# An antibody Fv against Neoehrlichia ThiS

The target is the thiamine biosynthesis protein ThiS from Neoehrlichia: MISIKINNKSKKLPLNTTLLEILSKYDTGVAFAVALNNKLITRTCYKNVYLKDGDVVDIVYPMQGG

The starting binder is an antibody Fv: VH: EVQLEESGPELVRPGTSVKISCKASGYTSSWLDLGWVKQRPGHGFEWIGDIDIDNGVITNNEKFRGKAILTADTSSSTAYMQLSSLTSEDSAVYFCARDTLILGILAYWGQGTSVTVSS VL: DIVLTQAAFSNPVTLGASASISCRSSKSLLRVLGYNYLYWYLQKPGQSPQLLIYQASNRFSGAPDRFSGSGSGTDFTLRISRVEAEDVGVYYCAQSVEDPYTFGGGTKLEIK

Folding the sequences together gives this model.
Amino acid sequence: MISIKINNKSKKLPLNTTLLEILSKYDTGVAFAVALNNKLITRTCYKNVYLKDGDVVDIVYPMQGG
Amino acid sequence: EVQLEESGPELVRPGTSVKISCKASGYTSSWLDLGWVKQRPGHGFEWIGDIDIDNGVITNNEKFRGKAILTADTSSSTAYMQLSSLTSEDSAVYFCARDTLILGILAYWGQGTSVTVSS
Amino acid sequence: DIVLTQAAFSNPVTLGASASISCRSSKSLLRVLGYNYLYWYLQKPGQSPQLLIYQASNRFSGAPDRFSGSGSGTDFTLRISRVEAEDVGVYYCAQSVEDPYTFGGGTKLEIK
Repeated sequence: MISIKINNKSKKLPLNTTLLEILSKYDTGVAFAVALNNKLITRTCYKNVYLKDGDVVDIVYPMQGG
Repeated sequence: EVQLEESGPELVRPGTSVKISCKASGYTSSWLDLGWVKQRPGHGFEWIGDIDIDNGVITNNEKFRGKAILTADTSSSTAYMQLSSLTSEDSAVYFCARDTLILGILAYWGQGTSVTVSS
Repeated sequence: DIVLTQAAFSNPVTLGASASISCRSSKSLLRVLGYNYLYWYLQKPGQSPQLLIYQASNRFSGAPDRFSGSGSGTDFTLRISRVEAEDVGVYYCAQSVEDPYTFGGGTKLEIK
């Protein structure tokens, strides 16, 4: 198990979890951006980013209307 | 759309236990986190903890360690909370809610289960 | 634990007027990249809470356009333009900067 933070929430995940696997649970349909350890990650890289113990993921939504 | 169906109201005696449930539907992901929140008049909302339905991993509010036991049944997409050693302080409405990792907060809430502890 | 402070009652408003509800945090809710992990909920009488605003200023799906959130750090405001009868209820702020999640005490919106 690894421990990471996603939007400052601590989560315990299996080894070899990718960023794509976390984001596949996303169900709003609103555009978002992802930072891993303060670095923006492009959508095409999600499946190749393996999370490690201590990683910090921020999922943010640029200004948007309802 | 995600829907959360909680079990019905409970009237129970002090010193006993109660187990309430929350069944999720309309959920298209293989990953589902459900949280539990207590609401009493004059005490506001208190987060109890979350459980990942798929793997059973729990995050607890320390204040509820020993009081609330969270479990889940993956095949039915159902979370359970057992409250033990009931006192009048446990009389409350208990909500389940989906903890969305993307928003970082409890986004979709059930209708609540009223638990009344009376002697 | 992070304490969120709200007044228990808003000033009563007439239908169609604007209302503002304040929330103060005991600790900054500002995160990396300039985003605040502050959320607003409405609990209508007899109902469960509904999420209205996430990350301080973004409307959640289904929230009417007349709701807006503002603020940063420790001071936040929910503004409701053109208040309607269906807006009656208790408004709670909540934070997810650190565990445990905590909620404000709630502010009851009253209509004259």

The binder's heavy chain (HC) faces the target's Lys9 and Lys11 and a largely hydrophobic patch around Ile22 and Tyr26. Its light chain (LC) lies along the target strand from Asp58 to Val60 and the loop beyond. Residues marked HC or LC belong to the binder and all others to the target, with numbering sequential along each chain.

Every structure and effect here is predicted, and nothing rests on a binding measurement. Each mutant is made from, and compared with, the working design, meaning the best one so far.

## The CDR-H3 base and the light-chain face

What happens when HC Tyr108 changes to His? Predicted affinity stays about the same, and the replacement is not kept. Neither ring makes a lasting contact with the target from this spot in CDR-H3, so the smaller, more polar histidine probably has little to gain or lose.

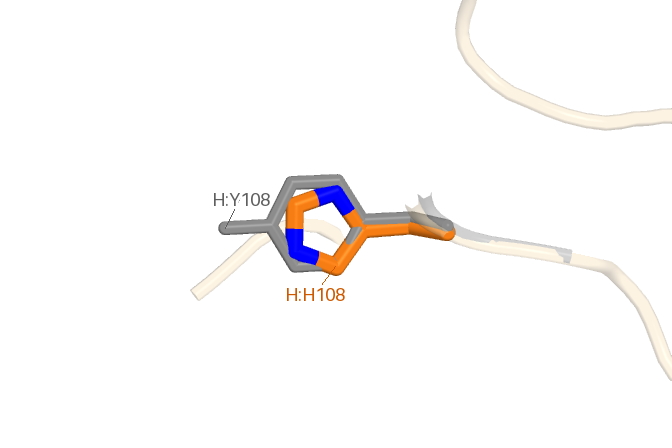
HC Tyr108 to His, with the old binder laid onto the new pose, the old side chain gray and the new one orange; target residues, blue in these close-ups, are too distant to appear. Only one of the repeated predictions is pictured each time, with dashes for its possible hydrogen bonds; the text goes by what most predictions agree on, which may be fewer bonds.

How does LC Tyr37 to Ser fare together with LC Arg59 to Lys? The modelled interaction hardly changes, so neither is adopted. In CDR-L1, the tyrosine hydrogen-bonds to target Asn7 and Asp58, and the short serine loses that hold. Both basic residues in CDR-L2 only graze the target's tail. New contacts may compensate: LC Tyr35 bonds to Asp58, and LC Leu33 meets Ala33 and Val60.

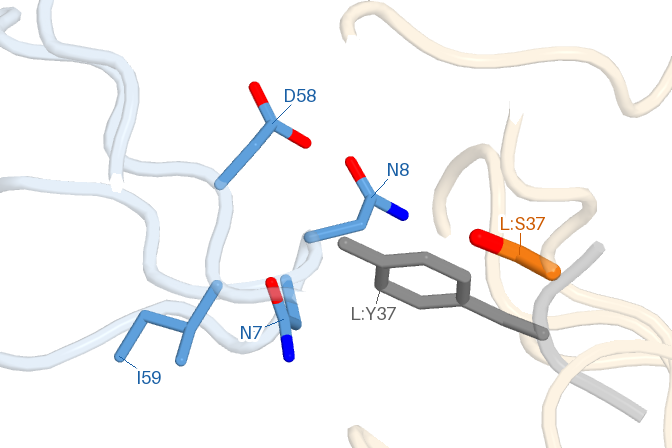
LC Tyr37 to Ser, with target Asn7, Asn8, Asp58 and Ile59.

What does LC Val32 to Ala do? Predicted affinity increases, and this mutant becomes the working design. Alanine rests against target Asn38 and Asp58 just as valine does, while neighboring LC Leu33 gains contact with Leu40. A branched hydrophobic group may be surplus beside these polar residues, and trimming it may let CDR-L1 settle closer.

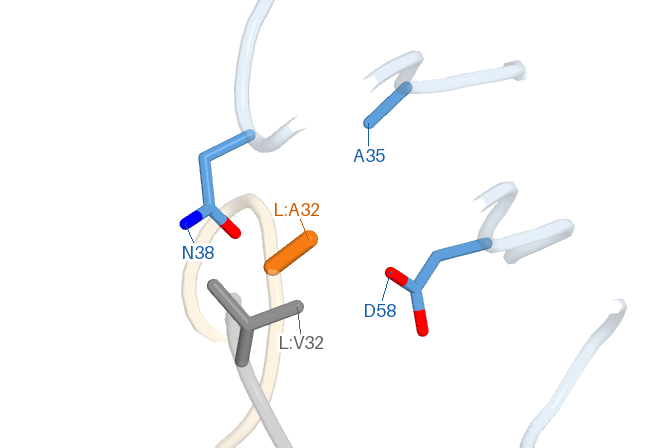
LC Val32 to Ala, with target Ala35, Asn38 and Asp58.

What comes of pairing LC Tyr35 to Phe with LC Tyr54 to Trp? The modelled interaction gets weaker, and both tyrosines stay. The phenylalanine still covers target Val60, Tyr61 and Pro62, and the framework tryptophan still meets Tyr61. Elsewhere, LC Ala32 loses Asn38 while LC Leu33 and LC Arg59 gain contacts. These shifts do not clearly explain the decline or assign it to either replacement.

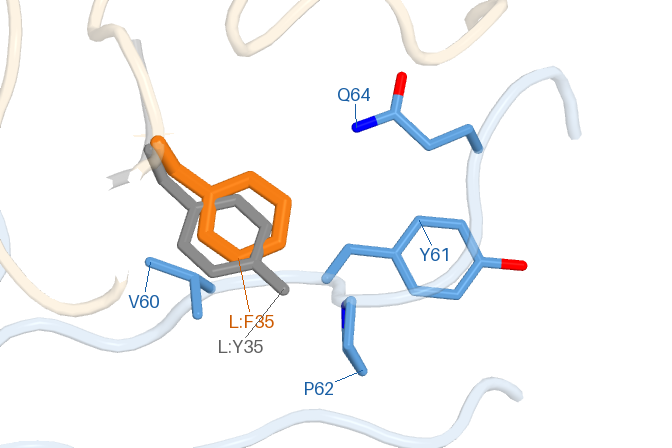
LC Tyr35 to Phe, with target Val60, Tyr61, Pro62 and Gln64.

What about LC Asn58 to Leu, in CDR-L2? It is expected to hurt and is set aside. Both side chains only brush the target near Tyr61 and Gln64, but the mutant loses the hydrogen bond from LC Gln55 to the Ile59 backbone. A hydrophobic group at this edge may disturb the loop without finding much to bury against.

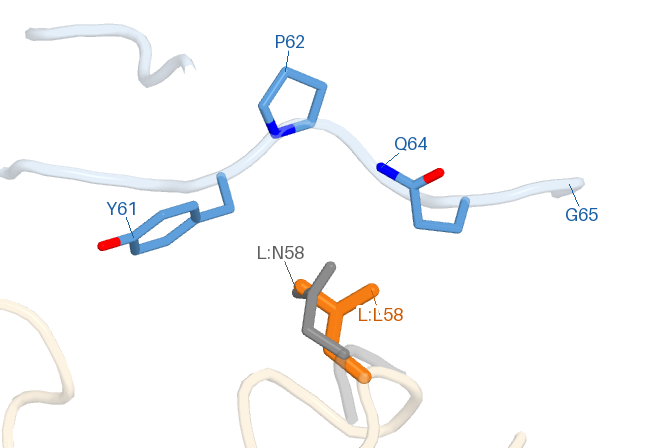
LC Asn58 to Leu, with target Tyr61, Pro62, Gln64 and Gly65.

## Around the target's lysines and Tyr26

How does the binder respond to HC Asp33 to Tyr plus HC Ile102 to Leu? Predicted affinity is essentially level, and the working design stands. In CDR-H1, tyrosine trades a salt bridge with target Lys11 for packing against Lys9 and Lys11 and a hydrogen bond to the Ser10 backbone, perhaps an even exchange. In CDR-H3, leucine keeps isoleucine's backbone bonds to Asn7 and Tyr61 and its contact with Tyr26 and Thr28.

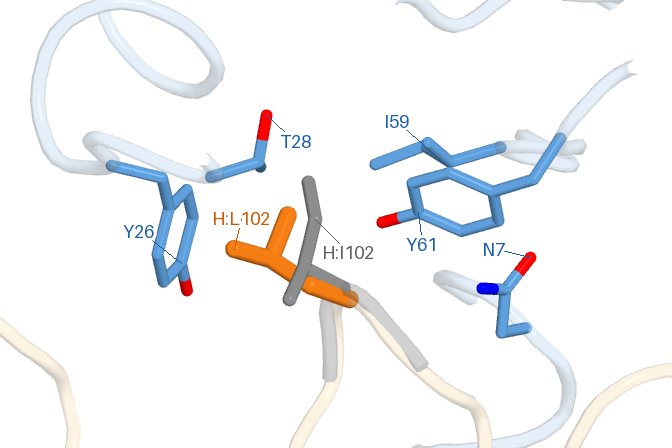
HC Ile102 to Leu, with target Asn7, Tyr26, Thr28, Ile59 and Tyr61.

What follows from HC Asp99 to Glu combined with LC Leu33 to Val? Predicted affinity decreases sharply, and the pair is dropped. The longer acid in CDR-H3 retains the salt bridge to target Lys9. The shorter valine keeps Ala35 but gives up Leu40 for Asp58 and Val60. LC Gln55 also loses its bond to the Tyr61 backbone, LC Ala32 leaves Asp58, and HC Trp31 leaves Leu13. Such scattered losses suggest a shifted fit, which either replacement could cause.

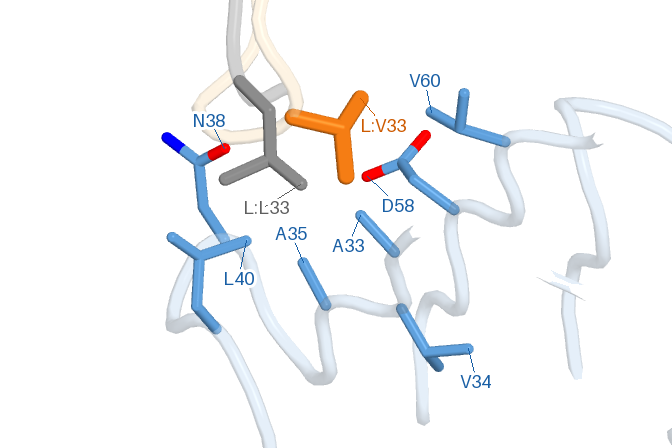
LC Leu33 to Val, with target Ala33, Val34, Ala35, Asn38, Leu40, Asp58 and Val60.

What is the effect of HC Ile102 to Phe? The modelled interaction gets stronger, and the mutant takes over as the working design. The backbone bonds to target Asn7 and Tyr61 persist, while the side chain goes from touching Tyr26 and Thr28 to lying against Leu23, Tyr26 and Ile59. The broad aromatic ring probably fills this hydrophobic hollow more completely.

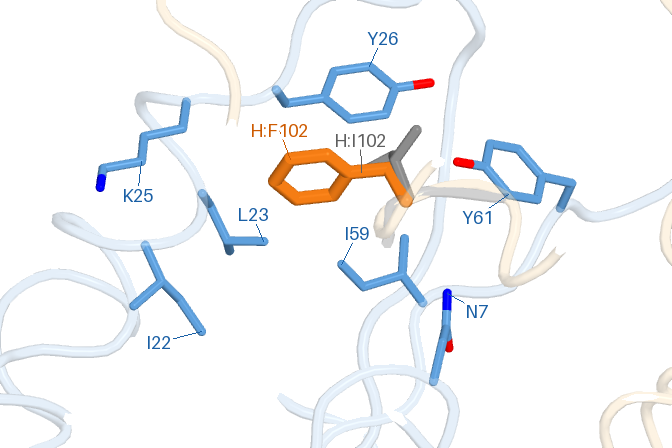
HC Ile102 to Phe, with target Asn7, Ile22, Leu23, Lys25, Tyr26, Ile59 and Tyr61.

## The light-chain loops and CDR-H2

How does LC Tyr35 to Trp turn out? It is expected to hurt, so tyrosine remains. Tyrosine spans target Val60, Tyr61 and Pro62, whereas tryptophan lies against Val60 alone and hydrogen-bonds to the Tyr61 backbone. LC Asn58 gains a bond to the Pro62 backbone, but LC Leu33 loses Ala35. The new polar contacts apparently do not repay the lost packing.

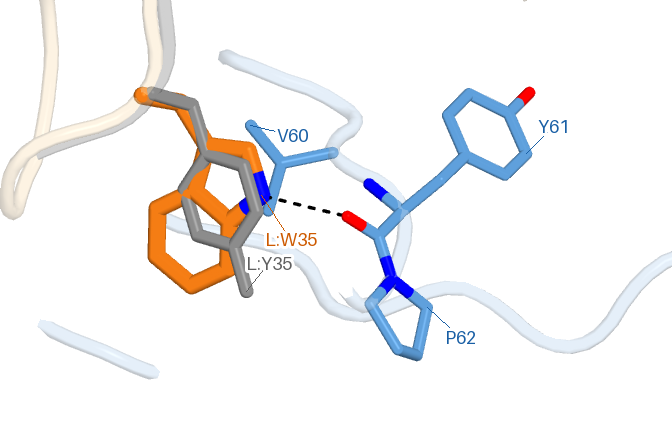
LC Tyr35 to Trp, with target Val60, Tyr61 and Pro62.

What does LC Val97 to Lys bring? Predicted affinity barely moves, and the replacement is left out. Either residue only skims target Asn8 from CDR-L3, so the added charge probably faces solvent. HC Phe102 loses contact with Leu23, at no evident cost.

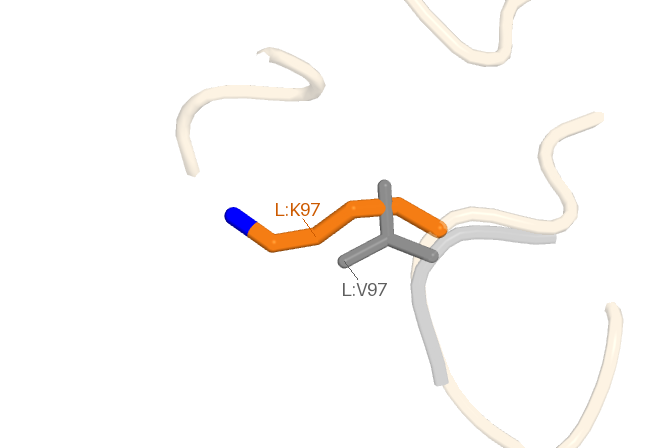
LC Val97 to Lys, with no target residue near enough to draw.

And HC Asp52 to Glu, in CDR-H2? The modelled interaction is much as before, so aspartate stays. Both acids form a salt bridge with target Lys11, and glutamate also lies along its side chain. The flexible lysine can presumably accommodate either length.

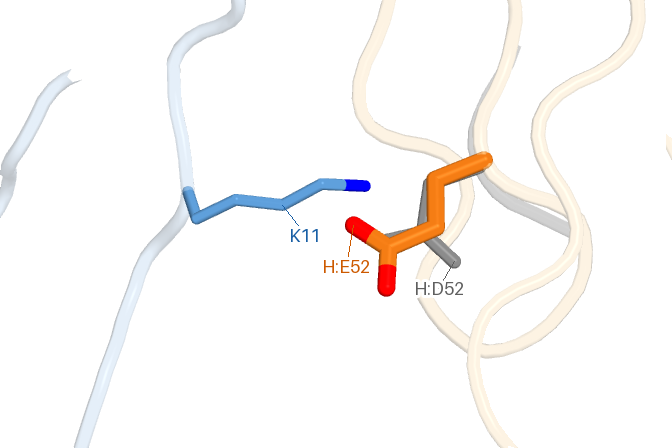
HC Asp52 to Glu, with target Lys11.

What happens with LC Gln55 to Asn? The modelled interaction gets much weaker, and glutamine is retained. From CDR-L2, glutamine hydrogen-bonds to the backbone of target Ile59 and Tyr61 and leans on Tyr61. Asparagine has the same amide but is one carbon shorter, and it holds no stable contact. LC Tyr35 also loses Tyr61 and Pro62, and HC Phe102 loses Leu23, though LC Leu33 gains contacts. Reach seems crucial here, since a backbone cannot adjust as a lysine can.

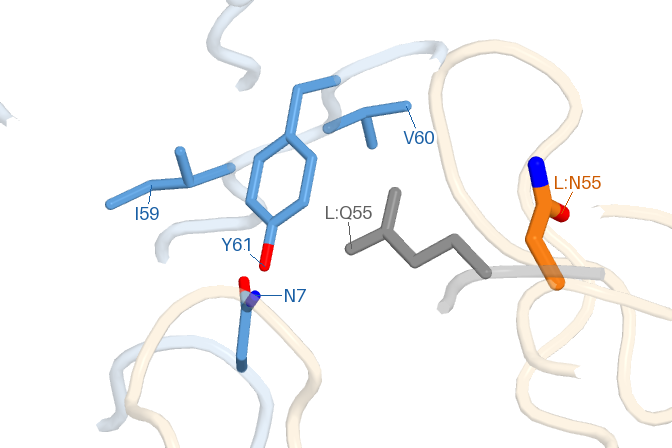
LC Gln55 to Asn, with target Asn7, Ile59, Val60 and Tyr61.

Where does LC Tyr37 to Asn lead? Predicted affinity decreases, and the mutant is discarded. The hydrogen bonds to target Asn7 and Asp58 vanish, and HC Leu103 and LC Gln55 stop nestling against Tyr61, despite gains for HC Ser29 and LC Leu33. The earlier serine mutant loses the same bonds without penalty, but it has a different background, a second replacement and a substitute bond to Asp58. The tyrosine's bonds therefore look useful but possibly replaceable.

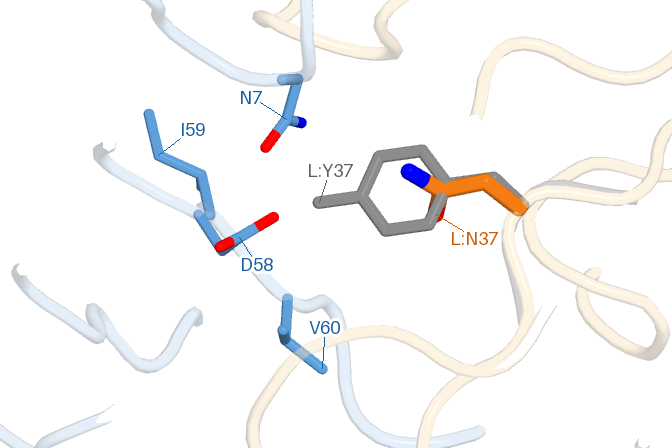
LC Tyr37 to Asn, with target Asn7, Asp58, Ile59 and Val60.

## CDR-H3 and the heavy-chain rim

What results from HC Phe102 to Leu? The modelled interaction gets weaker, so phenylalanine stays. Leucine preserves the backbone bonds and still meets target Tyr26 and Ile59, but touches Thr28 in place of Leu23. As with isoleucine, the smaller side chain seems to fill the hollow less well. Contact with Leu23 is unlikely to be the whole reason, since the LC Lys97 mutant loses it harmlessly.

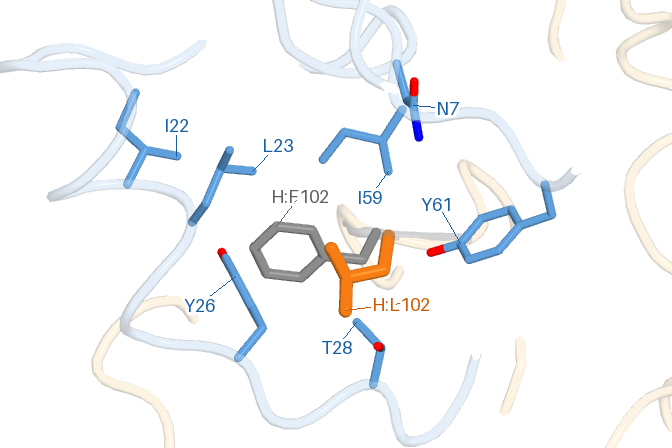
HC Phe102 to Leu, with target Asn7, Ile22, Leu23, Tyr26, Thr28, Ile59 and Tyr61.

How do HC Asp99 to Ile and HC Ile105 to Thr fare together? Predicted affinity increases, and both pass into the working design. The new isoleucine lies against target Lys9 without aspartate's salt bridge, while HC position 105 has no lasting target contact in either form. HC Ser30 gains contact with Lys25. Because HC Asp50 also pairs with Lys9, another acid may be unnecessary, and isoleucine could suit the lysine's hydrocarbon stem. Neither replacement is tested alone, so the gain belongs to the pair.

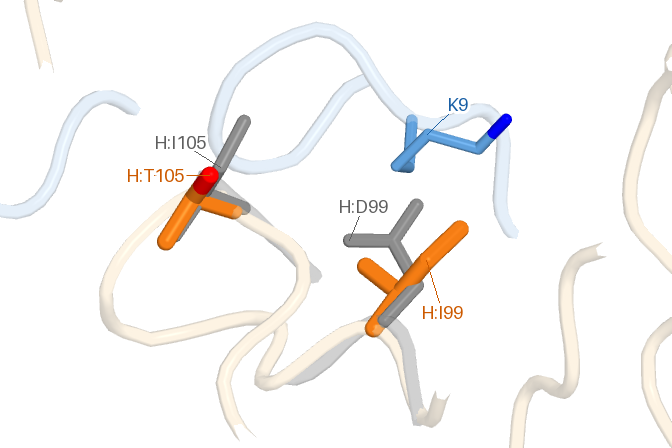
HC Asp99 to Ile and HC Ile105 to Thr, with target Lys9.

What about HC Val57 to Ile alongside HC Thr100 to Asn? Predicted affinity holds roughly steady, and neither is carried forward. The original residues have no stable target contact, whereas the CDR-H2 isoleucine reaches target Lys12 and the CDR-H3 asparagine meets Tyr26. LC Tyr101 also finds Lys9. These additions may be too exposed to contribute much.

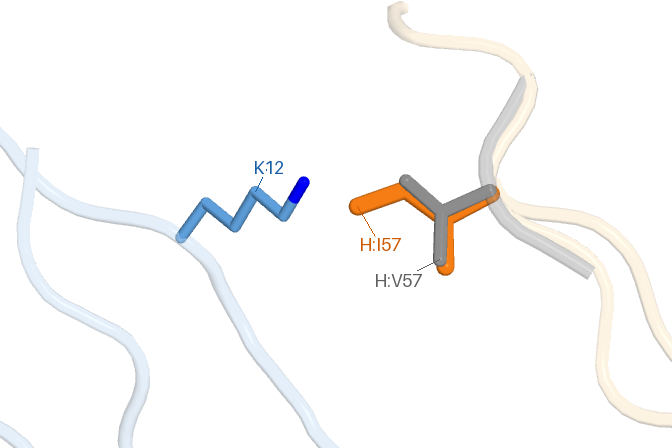
HC Val57 to Ile, with target Lys12.

What does HC Val57 to Ile do alone? The modelled interaction is about equal, and valine remains. The extra carbon again reaches target Lys12, while HC Ser30 loses Lys25. Touching a flexible surface lysine probably buries little.

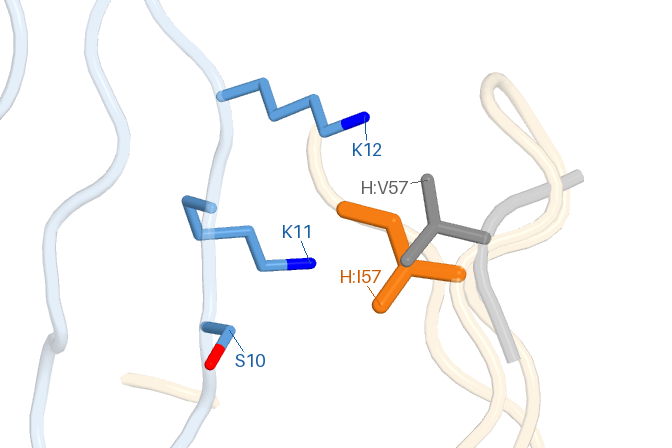
HC Val57 to Ile, with target Ser10, Lys11 and Lys12.

What comes of HC Asn55 to Asp with HC Thr100 to Asn? The pair is expected to make little difference and is not kept. HC position 55 in CDR-H2 forms no lasting contact as amide or acid, so the new charge finds no partner. HC Asn100 again meets target Tyr26 without evident benefit.

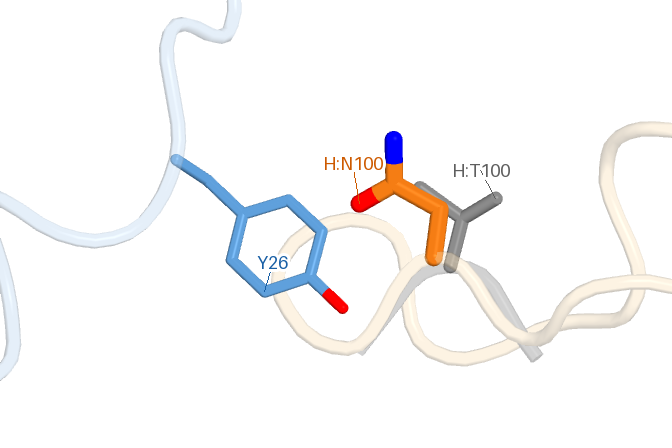
HC Thr100 to Asn, with target Tyr26.

## The resulting interface

The best design overall carries LC Val32 to Ala, HC Ile102 to Phe, HC Asp99 to Ile and HC Ile105 to Thr. Its predicted affinity is far higher than that of the start, although confidence in the modelled interface is only moderate.

Its sequence is: VH: EVQLEESGPELVRPGTSVKISCKASGYTSSWLDLGWVKQRPGHGFEWIGDIDIDNGVITNNEKFRGKAILTADTSSSTAYMQLSSLTSEDSAVYFCARITLFLGTLAYWGQGTSVTVSS VL: DIVLTQAAFSNPVTLGASASISCRSSKSLLRALGYNYLYWYLQKPGQSPQLLIYQASNRFSGAPDRFSGSGSGTDFTLRISRVEAEDVGVYYCAQSVEDPYTFGGGTKLEIK

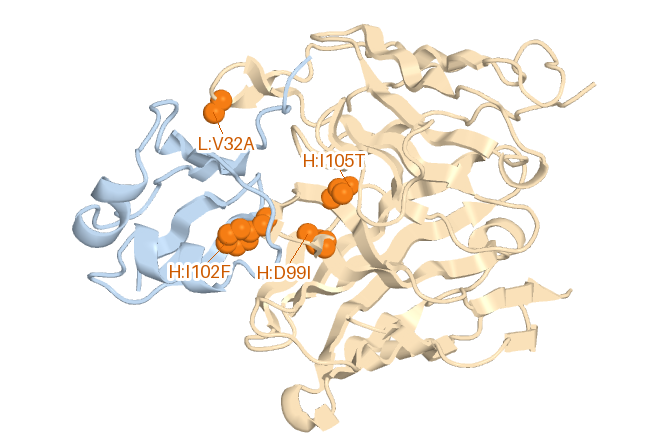
The whole final complex, with the target pale blue, the binder pale orange and side chains that differ from the start as orange spheres.

## What the target wants from a binder

The predictions favor an aromatic ring at HC position 102, set among target Leu23, Tyr26 and Ile59, with its backbone bonded to Asn7 and Tyr61. Along the target's Asp58 to Pro62 stretch, they favor the full reach of LC Gln55, tyrosines at LC positions 35 and 37, and a small LC Ala32. The design also keeps LC Arg31 paired with Asp58, LC Leu33 against Ala35 and Leu40, and HC Trp31 against Ile22, though none is varied alone.

Acids at HC positions 33, 50 and 52 meet target Lys9 and Lys11, but the models do not demand every possible salt bridge: hydrophobic HC Ile99 is favored when accompanied by HC Thr105.

The predictions argue most strongly against shortening LC Gln55 and against combining HC Glu99 with LC Val33. They also disfavor LC Trp35, LC Asn37, LC Leu58, HC Leu102 in place of phenylalanine, and LC Phe35 paired with LC Trp54. Extra contacts at the rim bring no clear predicted gain, so the emphasis falls on filling the hydrophobic hollow and preserving the bonds to the target's backbone.